The target is the CUB domain of human ADAMTS13 (a disintegrin and metalloproteinase with thrombospondin motifs 13).

Target sequence: CDMQLFGPWGEIVSPSLSPATSNAGGCRLFINVAPHARIAIHALATNMGAGTEGANASYILIRDTHSLRTTAFHGQQVLYWESESSQAEMEFSEGFLKAQASLRGQYWTLQSWVPEMQDPQSWKGKEGT

Starting minibinder: GKSIAIYADLERDENGNYILHFKAKVDGKVAEKKTLKLSKEELNNFWEIFKEEVPKIIAKVLQ

Backbone model:
């Protein structure tokens, strides 16, 4: 199961288990913003289940489709992630779907070409809020 | 359950090789770090390497 989101911001809602998703071995969600822009994701993962091995491993992967920056999440948590390019990919593992886990949150556009892209915490400190 | 986040960060060394740093946090605290040195050819398989490591790291920090 492959899904696409377009626009400068939007809601992220993970796929539910269904005949289409149960046969896919996992689901992917692509998020697309304007060229030369970046993506921020802020979401809550719930009901992630305890599966840790093989096809039962429950995780969410988020990656920049252009760079190698990737993060994996397991277990209930608030997640925050930023891309380096204008397209991000989220993968919901088969175990995530089987556990009937949920990810719900938002994405929005970040201004590209920030002088310290690889260290956003130092950039946030300079802005004061 | 525990909350796990696994970050992969890439660094270039002075010889043109890539240093892949894994950092796993459990409930917000760093629980595991791992470093792999990758050639440019191995970097082409980075996604597969990361996907193989994720379940292993999850299992290790949980049990």
């Amino acid at each position: 199961c492959d899904m696409q989101l377009f626009g400068p911001w939007g809601e992220i809602v993970s796929p539910s288990l269904s005949p289409a998703t149960s046969n896919a071995g996992g689901c992917r969600l692509f998020i697309n913003v304007a060229p030369h822009a970046r993506i921020a994701i802020h979401a809550l993962a719930t009901n992630m289940g305890a599966g840790t091995e093989g096809a039962n491993a429950s995780y969410i992967l988020i990656r920049d489709t252009h760079s190698l920056r990737t993060t994996a999440f397991h277990g209930q948590q608030v997640l925050y992630w930023e891309s380096e390019s204008s397209q991000a990919e989220m993968e919901f593992s088969e175990g995530f779907l089987k556990a009937q886990a949920s990810l719900r949150g938002q994405y929005w556009t970040l201004q590209s070409w920030v002088p310290e892209m690889q260290d956003p915490q130092s950039w946030k400190g300079k802005e004061g809020t | 359950g525990k909350s796990i986040a696994i970050y992969a960060d890439l660094e270039r060394d002075e010889n043109g090789n890539y240093i892949l740093h894994f950092k796993a946090k459990v409930d917000g605290k760093v629980a595991e770090k791992k470093t792999l040195k990758l050639s440019k050819e191995e970097l082409n398989n980075f996604w597969e390497i990361f996907k193989e490591e994720v379940p292993k790291i999850i299992a290790k920090v949980l049990q």

Every structure and binding outcome here comes from computation rather than experimental measurement.

Let's talk about I6H+W47Q+F50W. It is predicted to hurt binding badly, and the starting sequence remains the working design. There, I6 in the binder's first strand makes a backbone hydrogen bond with target A72. On the binder's second helix, W47 lies against target L61 and R63, while F50 covers target L61, T70, T71 and A72. The mutant cannot be placed reliably on the target. Disturbing strand and helix together may be too much, but no single mutation can be blamed.

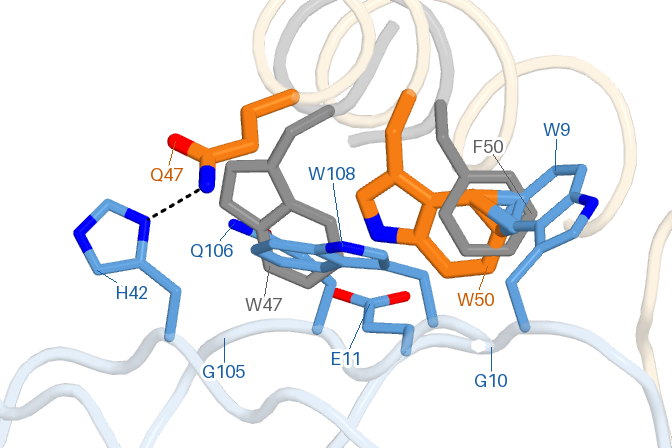
F50W and W47Q near target W9, H42 and W108, with the old binder laid onto the new pose, old side chains gray, new ones orange and target residues blue. In every panel, a dashed line is a polar contact in that particular model; the text goes by what most predictions agree on, which may be fewer bonds.

The way I see it, D27N+W47T is a large loss for predicted binding, and it is dropped. Binder D27 sits in a loop without lasting target contact, while W47T replaces the large ring against target L61 and R63 with a small polar group. Again no dependable pose emerges. Lost packing in this background is a possible cause, though the mutations are not separated.

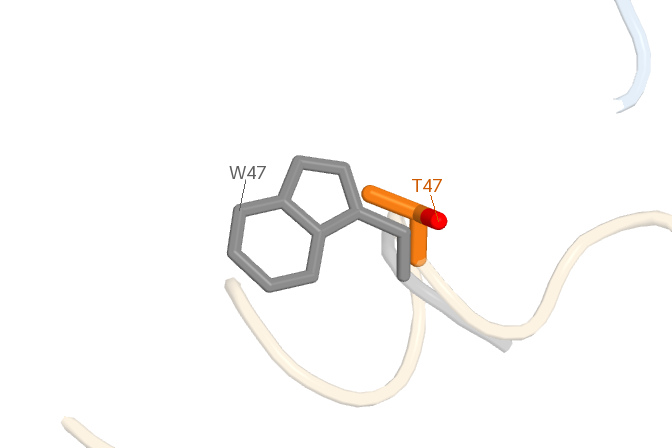
W47T, with the old binder laid onto the new pose and no target residue close enough to draw.

Relative to the working design, K2Y+A59R probably binds the same. Binder loop position 2 only grazes the target with either side chain. On the second helix, A59 brushes target T52 and E53, whereas R59 rests against both and hydrogen bonds to the T52 backbone. Binder L10, L43 and F46 all lose contact with target L68, which may cancel that gain. Neither mutation is kept.

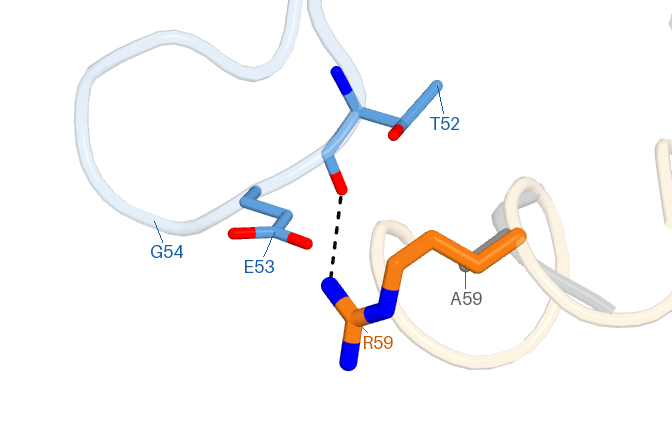
A59R beside target T52, E53 and G54.

With A5F+L43Q+F50Q, the binder is expected to bind about as tightly, so the working design stands. On the first strand, F5 reaches target T71 as well as F73. On the first helix, Q43 gives up leucine's contact with target L68, and binder Q50 trades broad aromatic packing for a hydrogen bond to target T70. Binder Y7 shifts from target T71 to W123 and T129, and binder W47 leaves target L61. The gains and losses appear to balance.

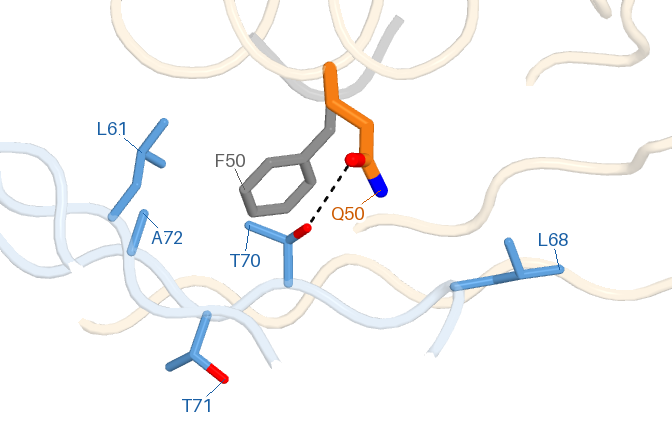
F50Q among target L61, L68, T70, T71 and A72.

If I6Q+A8H+L10I is made, binding is likely to be far poorer, and the design is set aside. All three positions lie on the binder's first strand, where I6 and A8 pair through the backbone with target A72 and T70, and L10 touches target L68. The mutant's placement is too uncertain to assign contacts. Backbone bonds depend on side chains holding the strand in position, and these replacements may fail to do so.

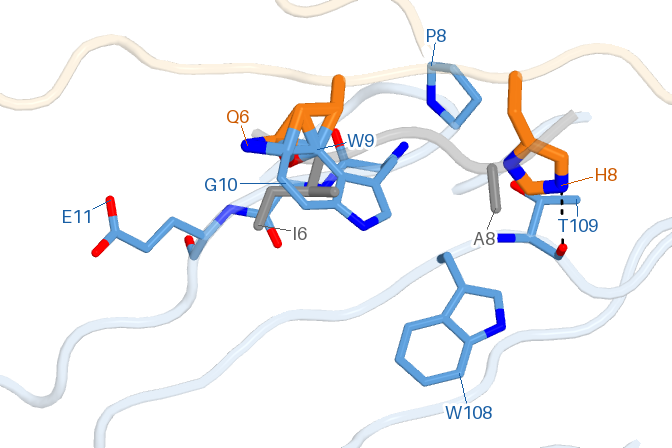
I6Q and A8H near target P8, W9 and W108, with the old binder laid onto the new pose.

Let's talk about I4V+Y7D+F46P. It is predicted to help binding and becomes the working design. On the first strand, V4 keeps isoleucine's packing against target H74 and its backbone hydrogen bonds to H74 and Q77. Binder D7 hydrogen bonds to target T71, a hydroxyl-bearing residue that the tyrosine only leaned on. In the second helix, P46 loses phenylalanine's contacts with target L68 and T70, and binder L43 also leaves L68. The new hydrogen bond may contribute, but the contacts do not fully explain the gain.

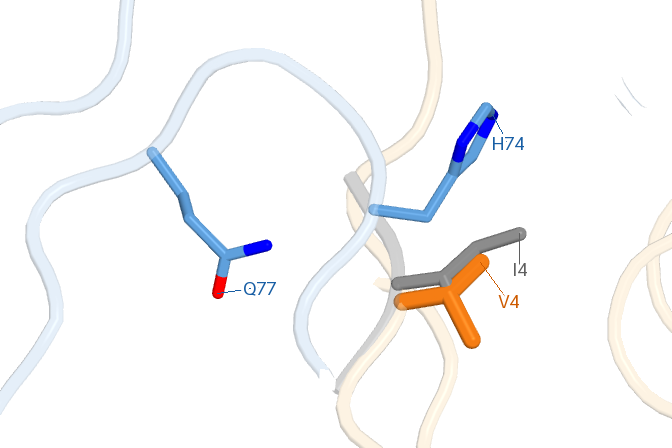
I4V beside target H74 and Q77.

The way I see it, I58L+A59K is a non-event for predicted binding, and it is not carried forward. On the second helix, L58 meets target T52 and H74 just as isoleucine does. Binder K59 forms a salt bridge with target E53, which alanine cannot make, and binder D9 gains contact with target R69. The charge pair may be worth little in water, or the leucine may offset it.

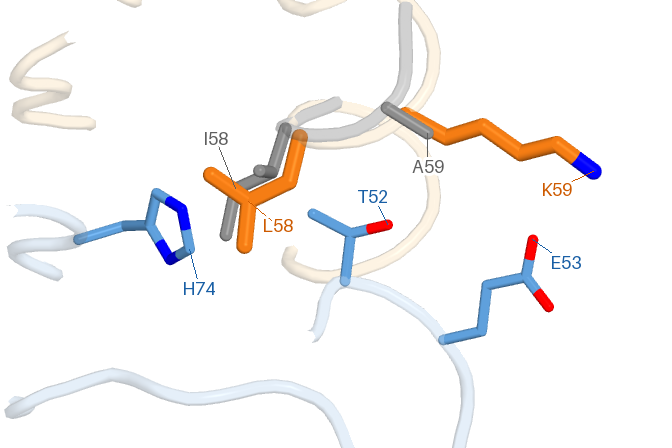
I58L and A59K with target T52, E53 and H74.

Relative to the working design, K2N+I6H probably binds far worse, and it is discarded. Binder K2 only skims target H74 and G75, whereas binder I6 pairs with target A72 in the middle of the strand. No trustworthy pose is found for the mutant. Every design so far with a polar replacement for I6 has ended this way, suggesting that its hydrophobic, strand-favoring side chain matters, although it has not been changed alone.

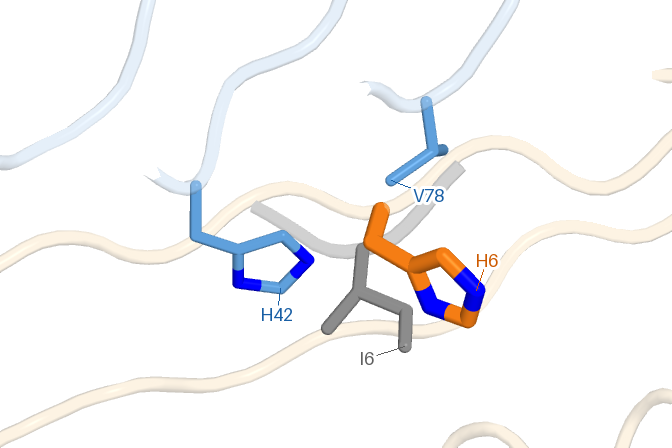
I6H near target H42 and V78, with the old binder laid onto the new pose.

With D7E+W47Y, the binder is expected to bind more tightly, and both mutations join the working design. Binder E7 loses the hydrogen bond to target T71 and only brushes that strand. Binder Y47 exchanges tryptophan's contacts with target L61 and R63 for packing and a hydrogen bond with target E91, whose carboxylate suits a tyrosine hydroxyl. Binder K51 loses its salt bridge to that glutamate, while binder I58 gains target Y59. The helix may sit better, but credit cannot be divided between the mutations.

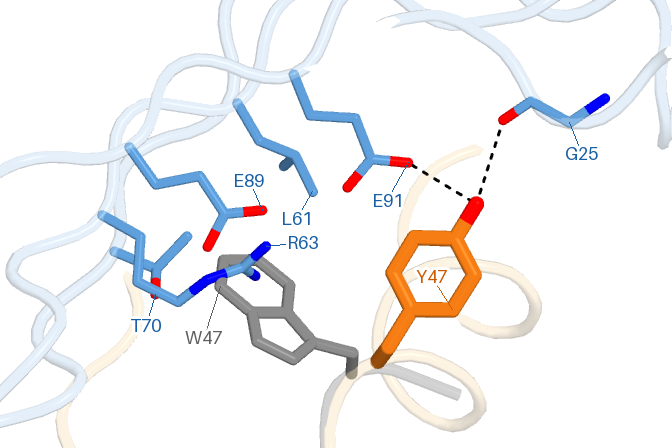
W47Y with target L61, R63, E89 and E91.

If D27N+F50I+A59K is made, binding is likely to be better, so this becomes the working design. Binder loop position 27 still has no stable target contact, and binder I50 keeps phenylalanine's contact with target T70 using less bulk. Binder K59 lies against target E53 and forms a salt bridge with it, while binder K51 regains target L61 and its bridge to E91. Since A59K brought no predicted gain alongside I58L, any benefit from it seems to depend on the accompanying mutations.

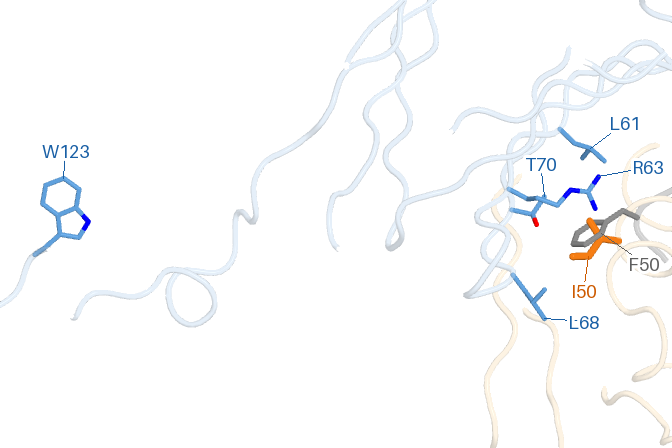
F50I among target L61, R63, L68, T70 and W123.

Let's talk about H21N+Y47T. It is predicted to help binding slightly, and it is kept. Position 21, on the binder's second strand, has no lasting target contact before or after. Binder Y47 by now rests against target R63, and the smaller threonine does too, so the contacts leave the gain unexplained. The working design now holds N27 and T47, the pair that fared so poorly in the starting sequence. The intervening mutations have apparently made them tolerable.

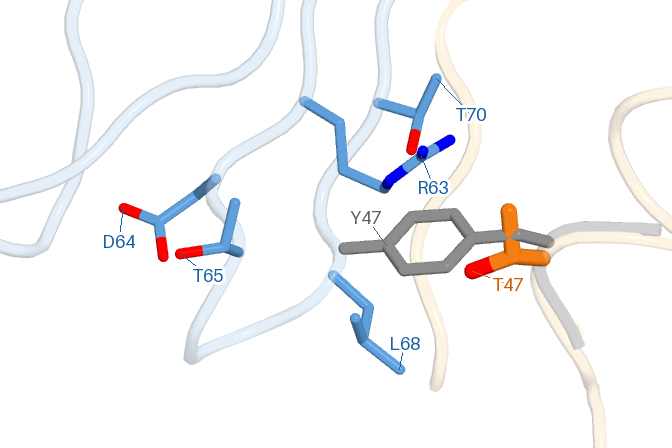
Y47T beside target R63, L68 and T70.

The way I see it, G1S+K2P+S39T is a gain for predicted binding, and all three are carried forward. These are binder loop positions. Neither 1 nor 39 holds onto the target before or after, and P2 grazes target H74 and G75 as the lysine does. Proline restricts the backbone and could steady the approach to the first strand, but no new contact accounts for the result.

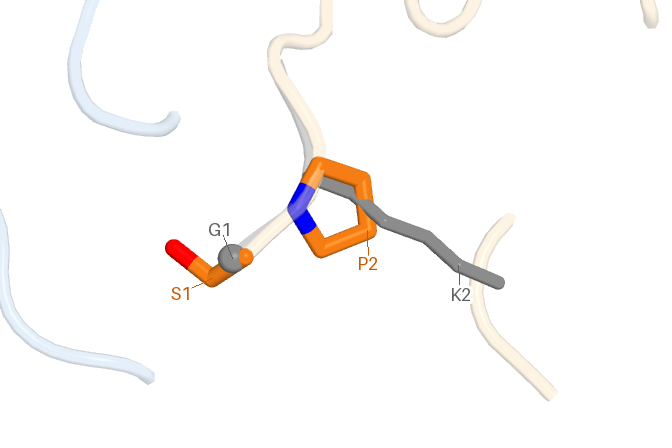
K2P and G1S, with no target residue close enough to draw.

Relative to the working design, E7D+E32Y+E48V probably binds the same, and it is not adopted. Binder D7 restores the hydrogen bond to target T71. Positions 32, on the binder's third strand, and 48, on its second helix, engage the target in neither form. Binder P55 gains target G54, but binder K59 loses its packing and salt bridge with target E53, so one polar interaction may simply replace another.

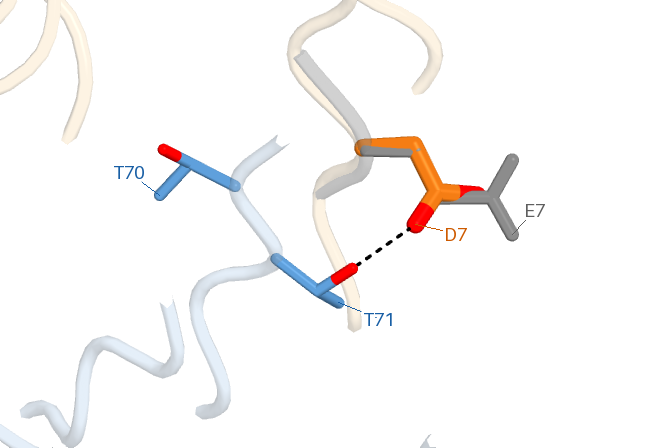
E7D beside target T70 and T71.

With E11K+L43A, the binder is expected to bind about as tightly, leaving the working design unchanged. Neither position 11 on the first strand nor position 43 on the first helix has a persistent target contact, which may be why a charge reversal and a shortened side chain are tolerated. Binder T47 loses target R63 without evident net cost.

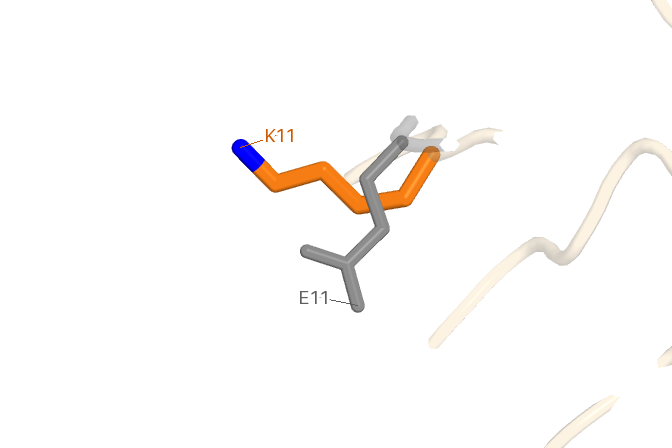
E11K, with no target residue near enough to show.

If S3N+K59H+L62S is made, binding is likely to be poorer, and the mutations are dropped. In the binder's opening loop, N3 still touches target Q77 but loses serine's hydrogen bond to the target Q76 backbone. On the second helix, H59 gains a backbone hydrogen bond with target T52 and stays against E53, but the mostly neutral histidine forms no salt bridge. Binder S62 settles against target T52, which the leucine only brushed. Binder S1 gains target G49, and binder P46 loses a contact it had acquired with target L68. The lost polar interactions plausibly outweigh the additions.

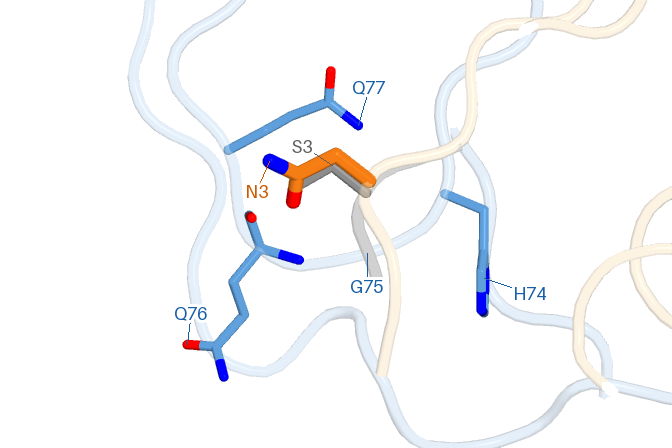
S3N with target H74, G75, Q76 and Q77.

The best design overall is the working design reached with G1S+K2P+S39T. It differs from the start by G1S+K2P+I4V+Y7E+H21N+D27N+S39T+F46P+W47T+F50I+A59K and is predicted to bind far better, with a confidently modelled interface.

Final sequence: SPSVAIEADLERDENGNYILNFKAKVNGKVAEKKTLKLTKEELNNPTEIIKEEVPKIIKKVLQ

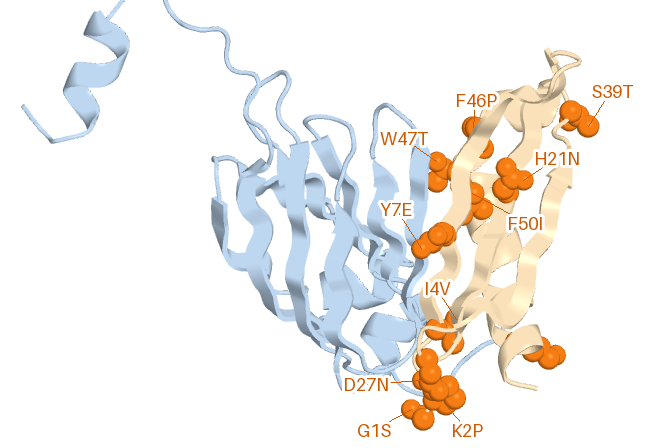
The whole final complex, with the target pale blue, the binder pale orange and side chains that differ from the start as orange spheres.

The predictions favor a binder that pairs a strand with the target and lays a helix alongside. Binder V4, I6 and A8 make backbone hydrogen bonds with target H74, A72 and T70, and binder A5 meets target F73. Branched hydrophobic residues suit positions 4 and 6, alanine serves at 8, and serine at 3 bonds to the target Q76 backbone.

On the helix, the predictions favor nonpolar side chains at binder 50, 54, 55 and 58: isoleucine against target T70, valine against Y59 and A72, proline against A57, and isoleucine against T52, Y59 and H74. Lysines at binder 51 and 59 pair with target E91 and E53. Large aromatics are not required at binder 46, 47 or 50 in the final background, where P46 and T47 meet target L68 and R63.

The predictions argue against polar replacements at binder position 6, and against giving up the S3 hydrogen bond and K59 salt bridge together. These preferences all come from combined mutations, and as binder N27 and T47 show, a pair disfavored in one background can be acceptable in another.